# Substitutions in a minibinder against a gamma-butyrobetaine hydroxylase-like domain

The target comes from a Planctomycetaceae bacterium and is a gamma-butyrobetaine hydroxylase-like N-terminal domain-containing protein.

Target sequence: MPTVEPTQLTRLDDGALRIAWSNGEVRKYTVQELRSRCPCATCRQEAVASDAEMFPVLSVGGQEKLQIVRMTPMGNYAYAIEFSDGHNTGIYSLTLLVSLGEPDQ

The site combines strand residues, including R70, T72, M74, Y77, A80 and I91, with a loop carrying N88 and T89 and a mostly helical stretch from C40 to R44. An 82-residue minibinder faces it mainly through its first and third helices.

Starting binder: NNYESVVDMMAAFLEMLEKNEEIRRNVSMEDRLDVVSRGMDLAVKKRLSLKEIYKKMVKFYRERISEKDTKEIVDILREVMQ

Predicted structure:
Amino acid sequence: MPTVEPTQLTRLDDGALRIAWSNGEVRKYTVQELRSRCPCATCRQEAVASDAEMFPVLSVGGQEKLQIVRMTPMGNYAYAIEFSDGHNTGIYSLTLLVSLGEPDQ
Amino acid sequence: NNYESVVDMMAAFLEMLEKNEEIRRNVSMEDRLDVVSRGMDLAVKKRLSLKEIYKKMVKFYRERISEKDTKEIVDILREVMQ
């Protein structure tokens, strides 16, 4: 059942993503949240391992602000997102995106 | 394989799958996205050929849908991979 779909996507000057949804909601997503919640197979496997043993992973991203480099529509129900750290295999469903971020009033 | 070409191919594949009623009934959207995500990893990170990725995707669907529907998936993948 198609219920909610994006009507506008905007990358803000601070790097955050803003999505206006067909139900009238507007949500803002930090790049950090999107990167940490990446649903790709590799990230899902790493998340399971992290839960089994709490290993905070410190990356070189601490010196440069992580950014979205590209978003590509995948069918009518997802986006592929490429990040400035080179990670580019995440496919974010619209259902996932509606569940993330914060209302942007 | 460059990244832009891989993304375009996978997006076209998902769109074709979305238009197939039998696949929508037998393969959830989450499973379709999972297969494509694994295909993206293989193409980008392991640099496997499209033929090798095709074989792995066919195996995934063969395990989850009927033999009849699997043949249809094979045909769809063949169109996308050419």

All structures and outcomes here are computed predictions, untested by experiment. Each candidate is compared with its parent, the best design so far. Substitutions always refer to the binder.

## M40K

When M40K is modeled, the complex is strongly destabilized. In the parent, M40 on the third helix rests against target T89 and I91, whereas the candidate cannot be placed reliably. Burying a charge against this largely nonpolar patch is probably costly.

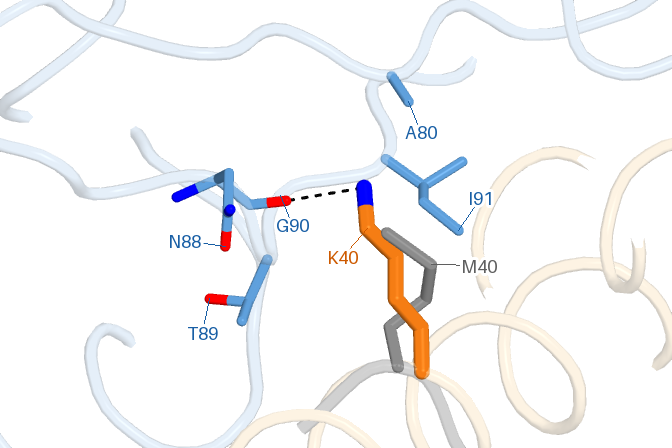
M40K near target N88, T89 and I91, with the old side chain gray, the new one orange and target residues blue. Here and below, any dashes link polar atoms that lie close in one sampled model; a bond that most other predictions lack is treated as absent in the text.

## E4M and V7P

With E4M and V7P, predicted affinity is compromised. Binder E4, in the opening loop, grazes target R70, and V7, on the first helix, meets target T72. The candidate's placement is uncertain. Proline may distort the helix and methionine removes a charge complementary to arginine, but the effects cannot be separated.

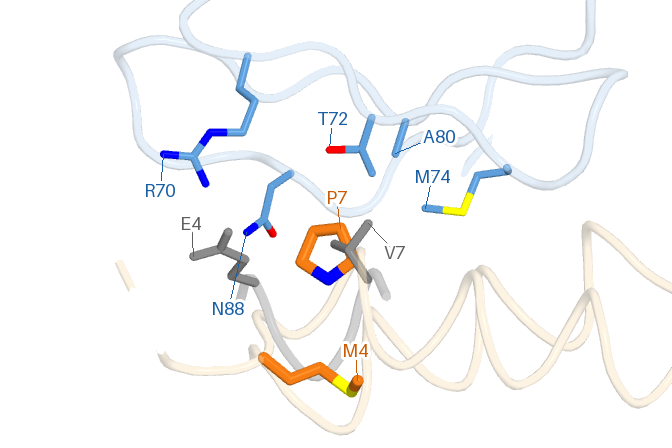
E4M and V7P near target R70, T72 and M74.

## V7L and D41E

For this binder, V7L with D41E is predicted to help binding. Leucine keeps the contact with target T72 and extends to M74. On the third helix, glutamate retains the hydrogen bond to target T42, adds bonds to the backbone of A41 and T42, and lies against C40, A41 and T89. Binder M40 loses contact with target T89. Either longer side chain could explain the gain, and both pass into the new parent.

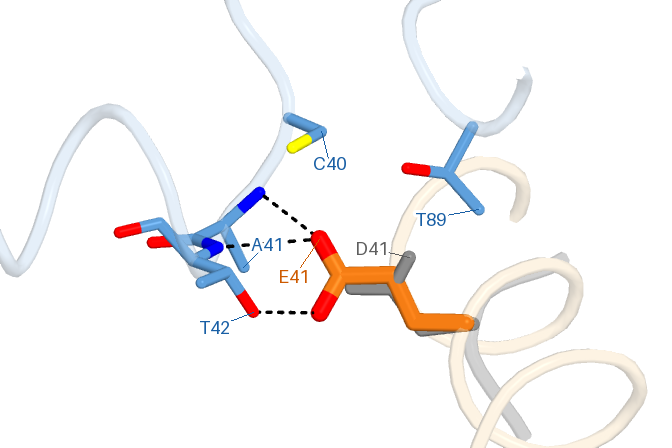
D41E beside target C40, A41, T42 and T89.

## S37Y and R38Q

Following S37Y and R38Q, the binder is expected to bind much more weakly. In the parent's third helix, S37 hydrogen-bonds to the backbone of target T89 and touches I91, while R38 rests on target A41 near the like-charged R44. The candidate has no dependable binding geometry. Tyrosine may be too large for the serine's space, outweighing any relief of charge repulsion.

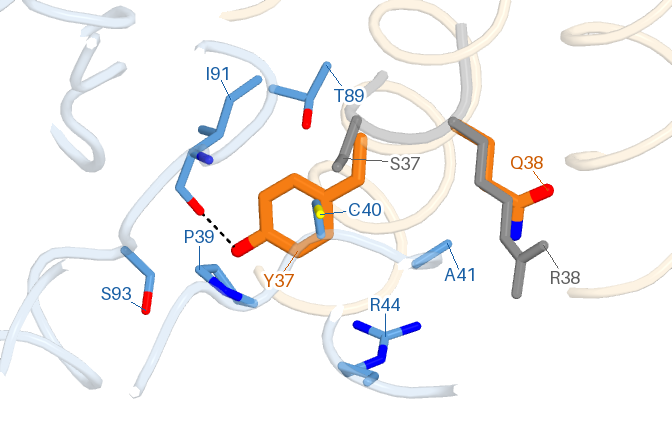
S37Y and R38Q near target A41, R44, T89 and I91.

## D34R and S37G

Modeled together, D34R and S37G greatly destabilize the complex. Binder D34, on the third helix, forms a salt bridge with target R44, which arginine would turn into repulsion. Glycine removes the serine hydroxyl near target T89 and favors helices less. Either could explain why the candidate finds no well-defined position.

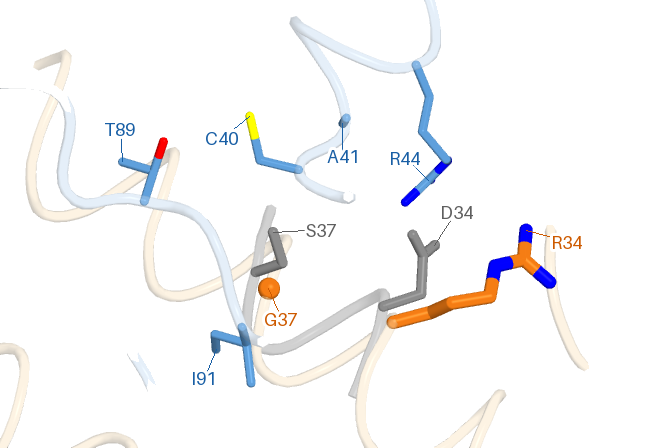
D34R and S37G, laid onto the parent's pose, near target R44, T89 and I91.

## L7M and R38Q

L7M with R38Q lowers predicted affinity. Methionine touches target T72 but not M74, and glutamine gives up the contact with target A41 without finding a stable replacement. The salt bridge from binder D34 to target R44 also disappears, as does the packing of binder E41 on target T89. Removing a like charge near R44 evidently does not offset these losses.

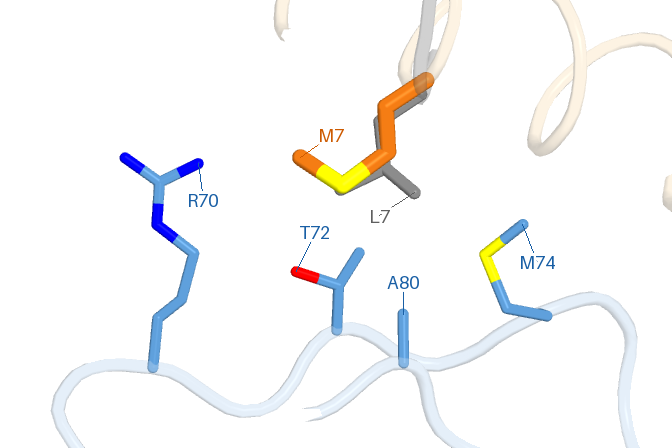
L7M beside target R70, T72, M74 and A80.

## A11F and S37Y

A11F with S37Y is predicted to hinder binding severely. Binder A11, on the first helix, sits against target M74, and S37 fits closely against target T89 and I91. With aromatic rings at both positions, the model cannot settle on a placement. Crowding is plausible, and S37Y is common to this and an earlier large loss, though it is never tested alone.

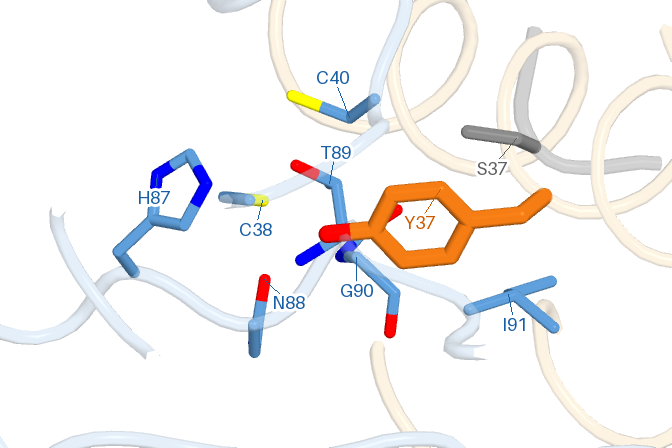
S37Y, laid onto the parent's pose, near target C40, T89 and I91.

## E4D and L17G

After E4D and L17G, the binder is predicted to bind more strongly. Aspartate preserves the salt bridge that E4 makes with target R70 in this parent. On the first helix, L17 only brushes target Y77, and glycine makes no consistent contact. Binder M40 regains target T89, while binder L14 and L33 lose target M74 and A78, respectively. These contacts do not explain the gain. Both substitutions are carried forward.

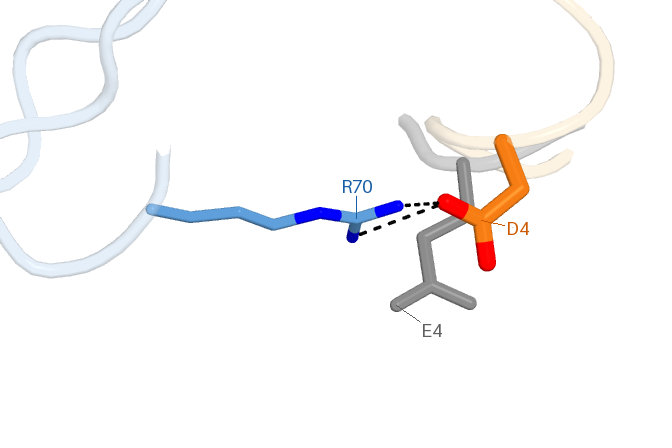
E4D beside target R70.

## L14F and E18D

When L14F and E18D are modeled, the complex is less stable. Both first-helix positions lie against target Y77 before and after, and aspartate adds a hydrogen bond to it. However, binder L7 loses target M74. The larger ring may shift the helix, or aspartate's weaker helical preference may cost more than its bond supplies.

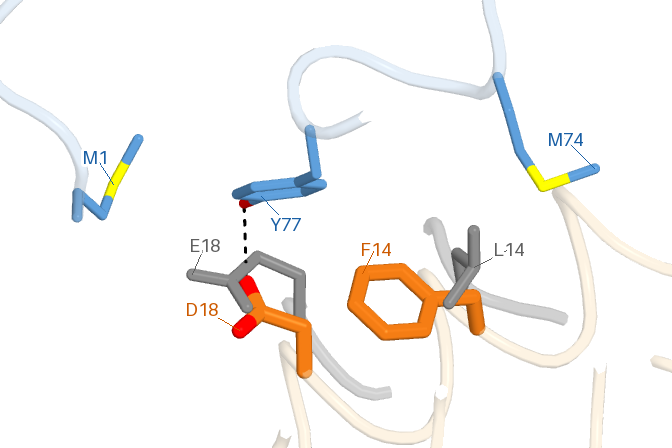
L14F and E18D near target M74 and Y77.

## E15I and S37V

Computed affinity falls with E15I and S37V. On the first helix, isoleucine trades a hydrogen bond to target Y77 for contact with G75. Valine touches target C40 and I91 but cannot make the serine's hydrogen bond, which in this parent goes to the backbone of target A41. Binder M10 replaces L7 against target M74, and binder L33 leaves target S93. The new nonpolar contacts appear not to repay the lost polar ones.

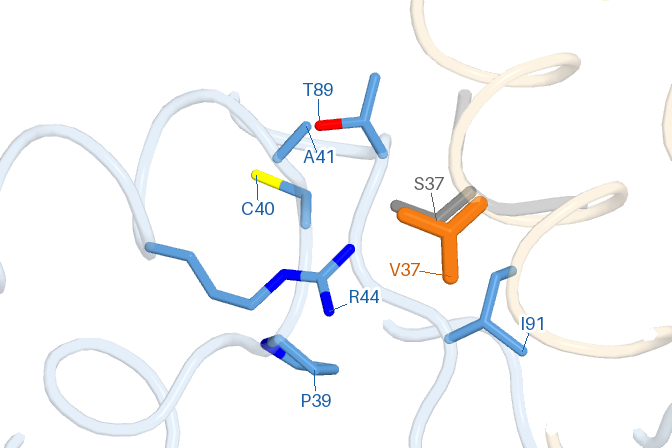
S37V near target C40, A41, T89 and I91.

## Y3F and E41L

For this binder, Y3F with E41L is expected to hinder binding greatly. In the opening loop, phenylalanine still rests on target N88 but loses tyrosine's hydrogen bond to its backbone. Leucine keeps only the contact with target T89, forfeiting glutamate's bonds to T42 and to the backbone of A41 and T42. Leaving these polar groups without binder partners probably contributes, although neither substitution is isolated.

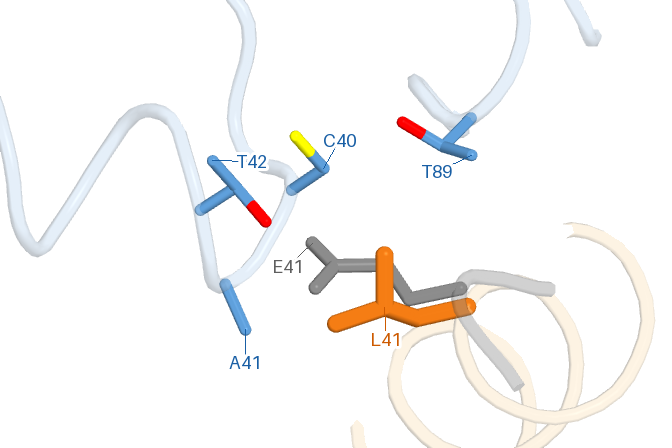
E41L beside target C40, A41, T42 and T89.

## Y3N and D34E

Following Y3N and D34E, predicted binding is weaker. Glutamate maintains the salt bridge to target R44, but the short asparagine scarcely reaches target N88, losing tyrosine's packing and hydrogen bond. The contacts point to position 3 as the likelier cause.

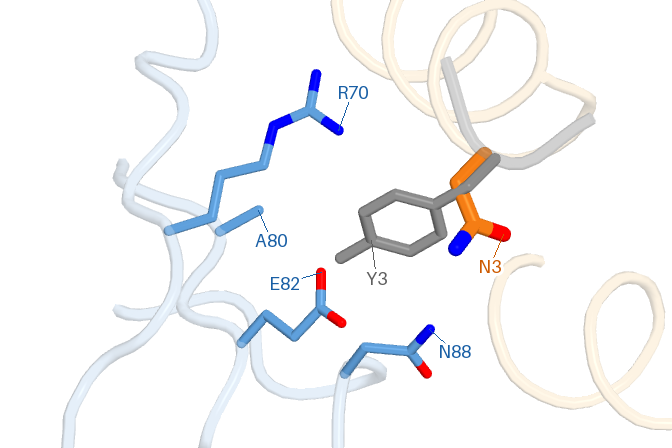
Y3N near target R70, E82 and N88.

## E41D

When E41D is modeled, the stability of the complex is essentially unaffected. Aspartate retains the hydrogen bond to target T42 but loses the backbone bonds and the packing on A41 and T89. Binder V36 also leaves target I91. An acid that reaches T42 seems sufficient here, which suggests that V7L supplied much of the earlier joint gain. The parent keeps E41.

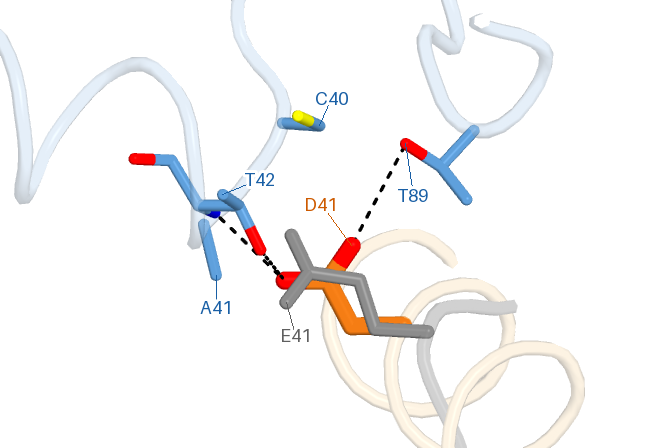
E41D beside target C40, A41, T42 and T89.

## Y3T and E41D

Y3T with E41D compromises predicted affinity. Aspartate again keeps only its bond to target T42, while threonine makes marginal contact with target N88. Because E41D alone is about neutral, the loss probably comes from removing tyrosine's ring and hydrogen bond.

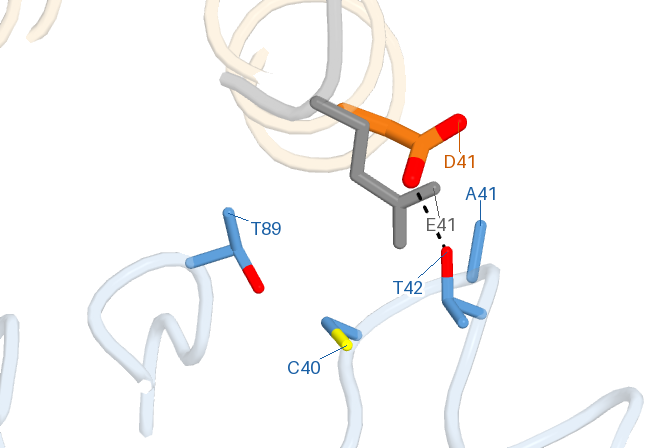
E41D near target C40, A41, T42 and T89.

## M40L

M40L is roughly binding-neutral in the prediction. Leucine covers target T89 and I91 as methionine does, and binder L7 gains contact with target A80. The patch appears to accept either similarly sized nonpolar side chain. The parent keeps M40.

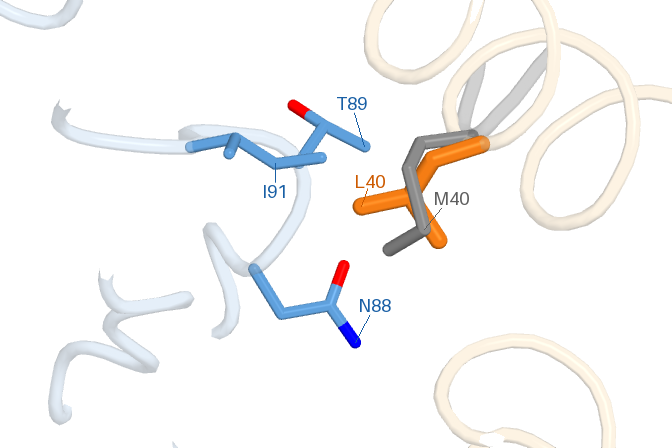
M40L beside target N88, T89 and I91.

## M40Q

Following M40Q, the binder is expected to bind more weakly. Glutamine still lies against target T89 and I91 and adds a hydrogen bond to the backbone of N88. Binder L7 and M10 also gain target A80 and M74, respectively. Taken with the lysine and leucine results, this suggests that burying a polar group here costs more than the added contacts return.

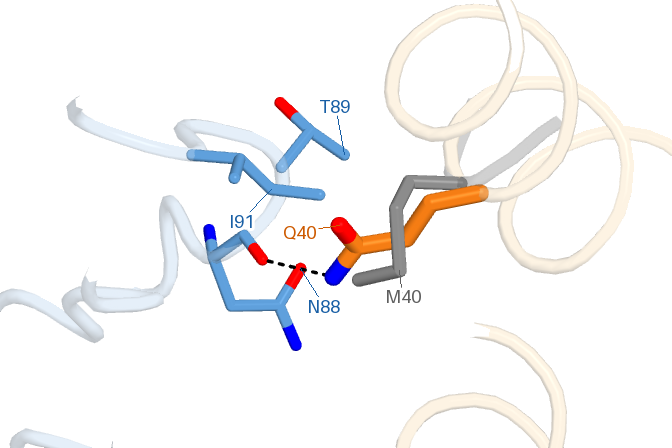
M40Q beside target N88, T89 and I91.

## L7N

When L7N is modeled, the complex is stabilized. Leucine lies against target T72 and M74, whereas asparagine meets R70 and A80. The neighboring contacts rearrange: binder S5 reaches target R70, V6 reaches N88, and M10 takes over M74. Binder Y3 leaves target N88, and the salt bridge from binder D4 to target R70 is lost. The gain may therefore reflect a reseating of the binder's N-terminal end more than any bond from asparagine. L7N is retained.

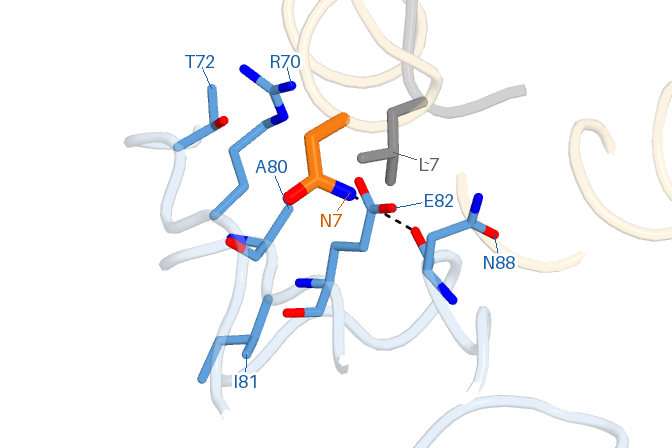
L7N, with the parent laid onto the new pose, near target R70, T72, A80 and N88.

## The resulting design

The best design carries E4D, V7N, L17G and D41E relative to the start. Its predicted binding is far better, and its interface is modeled with confidence.

Final binder: NNYDSVNDMMAAFLEMGEKNEEIRRNVSMEDRLDVVSRGMELAVKKRLSLKEIYKKMVKFYRERISEKDTKEIVDILREVMQ

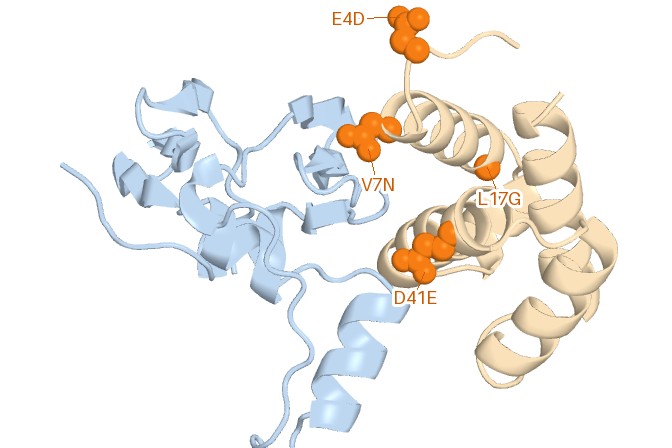
The final complex, with the target pale blue, the binder pale orange and side chains that differ from the start as orange spheres.

## What the predictions favor

The predictions favor nonpolar side chains over target M74, Y77, A78, T89 and I91, supplied by binder M10, L14, M29, L33, V36 and M40. Position 40 gives the clearest evidence, accepting methionine or leucine while disfavoring glutamine and especially lysine.

Polar partners border this surface. The favored designs have an acid at binder position 34 facing target R44, another at 41 bonding to target T42, and a small serine at 37 bonding to the target backbone. Binder E18 also hydrogen-bonds to target Y77. Aromatic residues at 11 and 37, glycine or valine at 37, arginine at 34, glutamine at 38 and leucine at 41 all accompany predicted losses, though only in paired substitutions.

At the binder's N-terminal end, the preferences appear to depend on the arrangement. With leucine at 7, replacing Y3 accompanies weaker predicted binding. With asparagine at 7, the favored choice, Y3 leaves target N88 and binder S5, V6 and N7 cover target R70, N88 and A80. The substitutions tested alone show that more contacts need not mean better predicted binding, and suggest that matching each side chain's polarity to its surroundings matters more.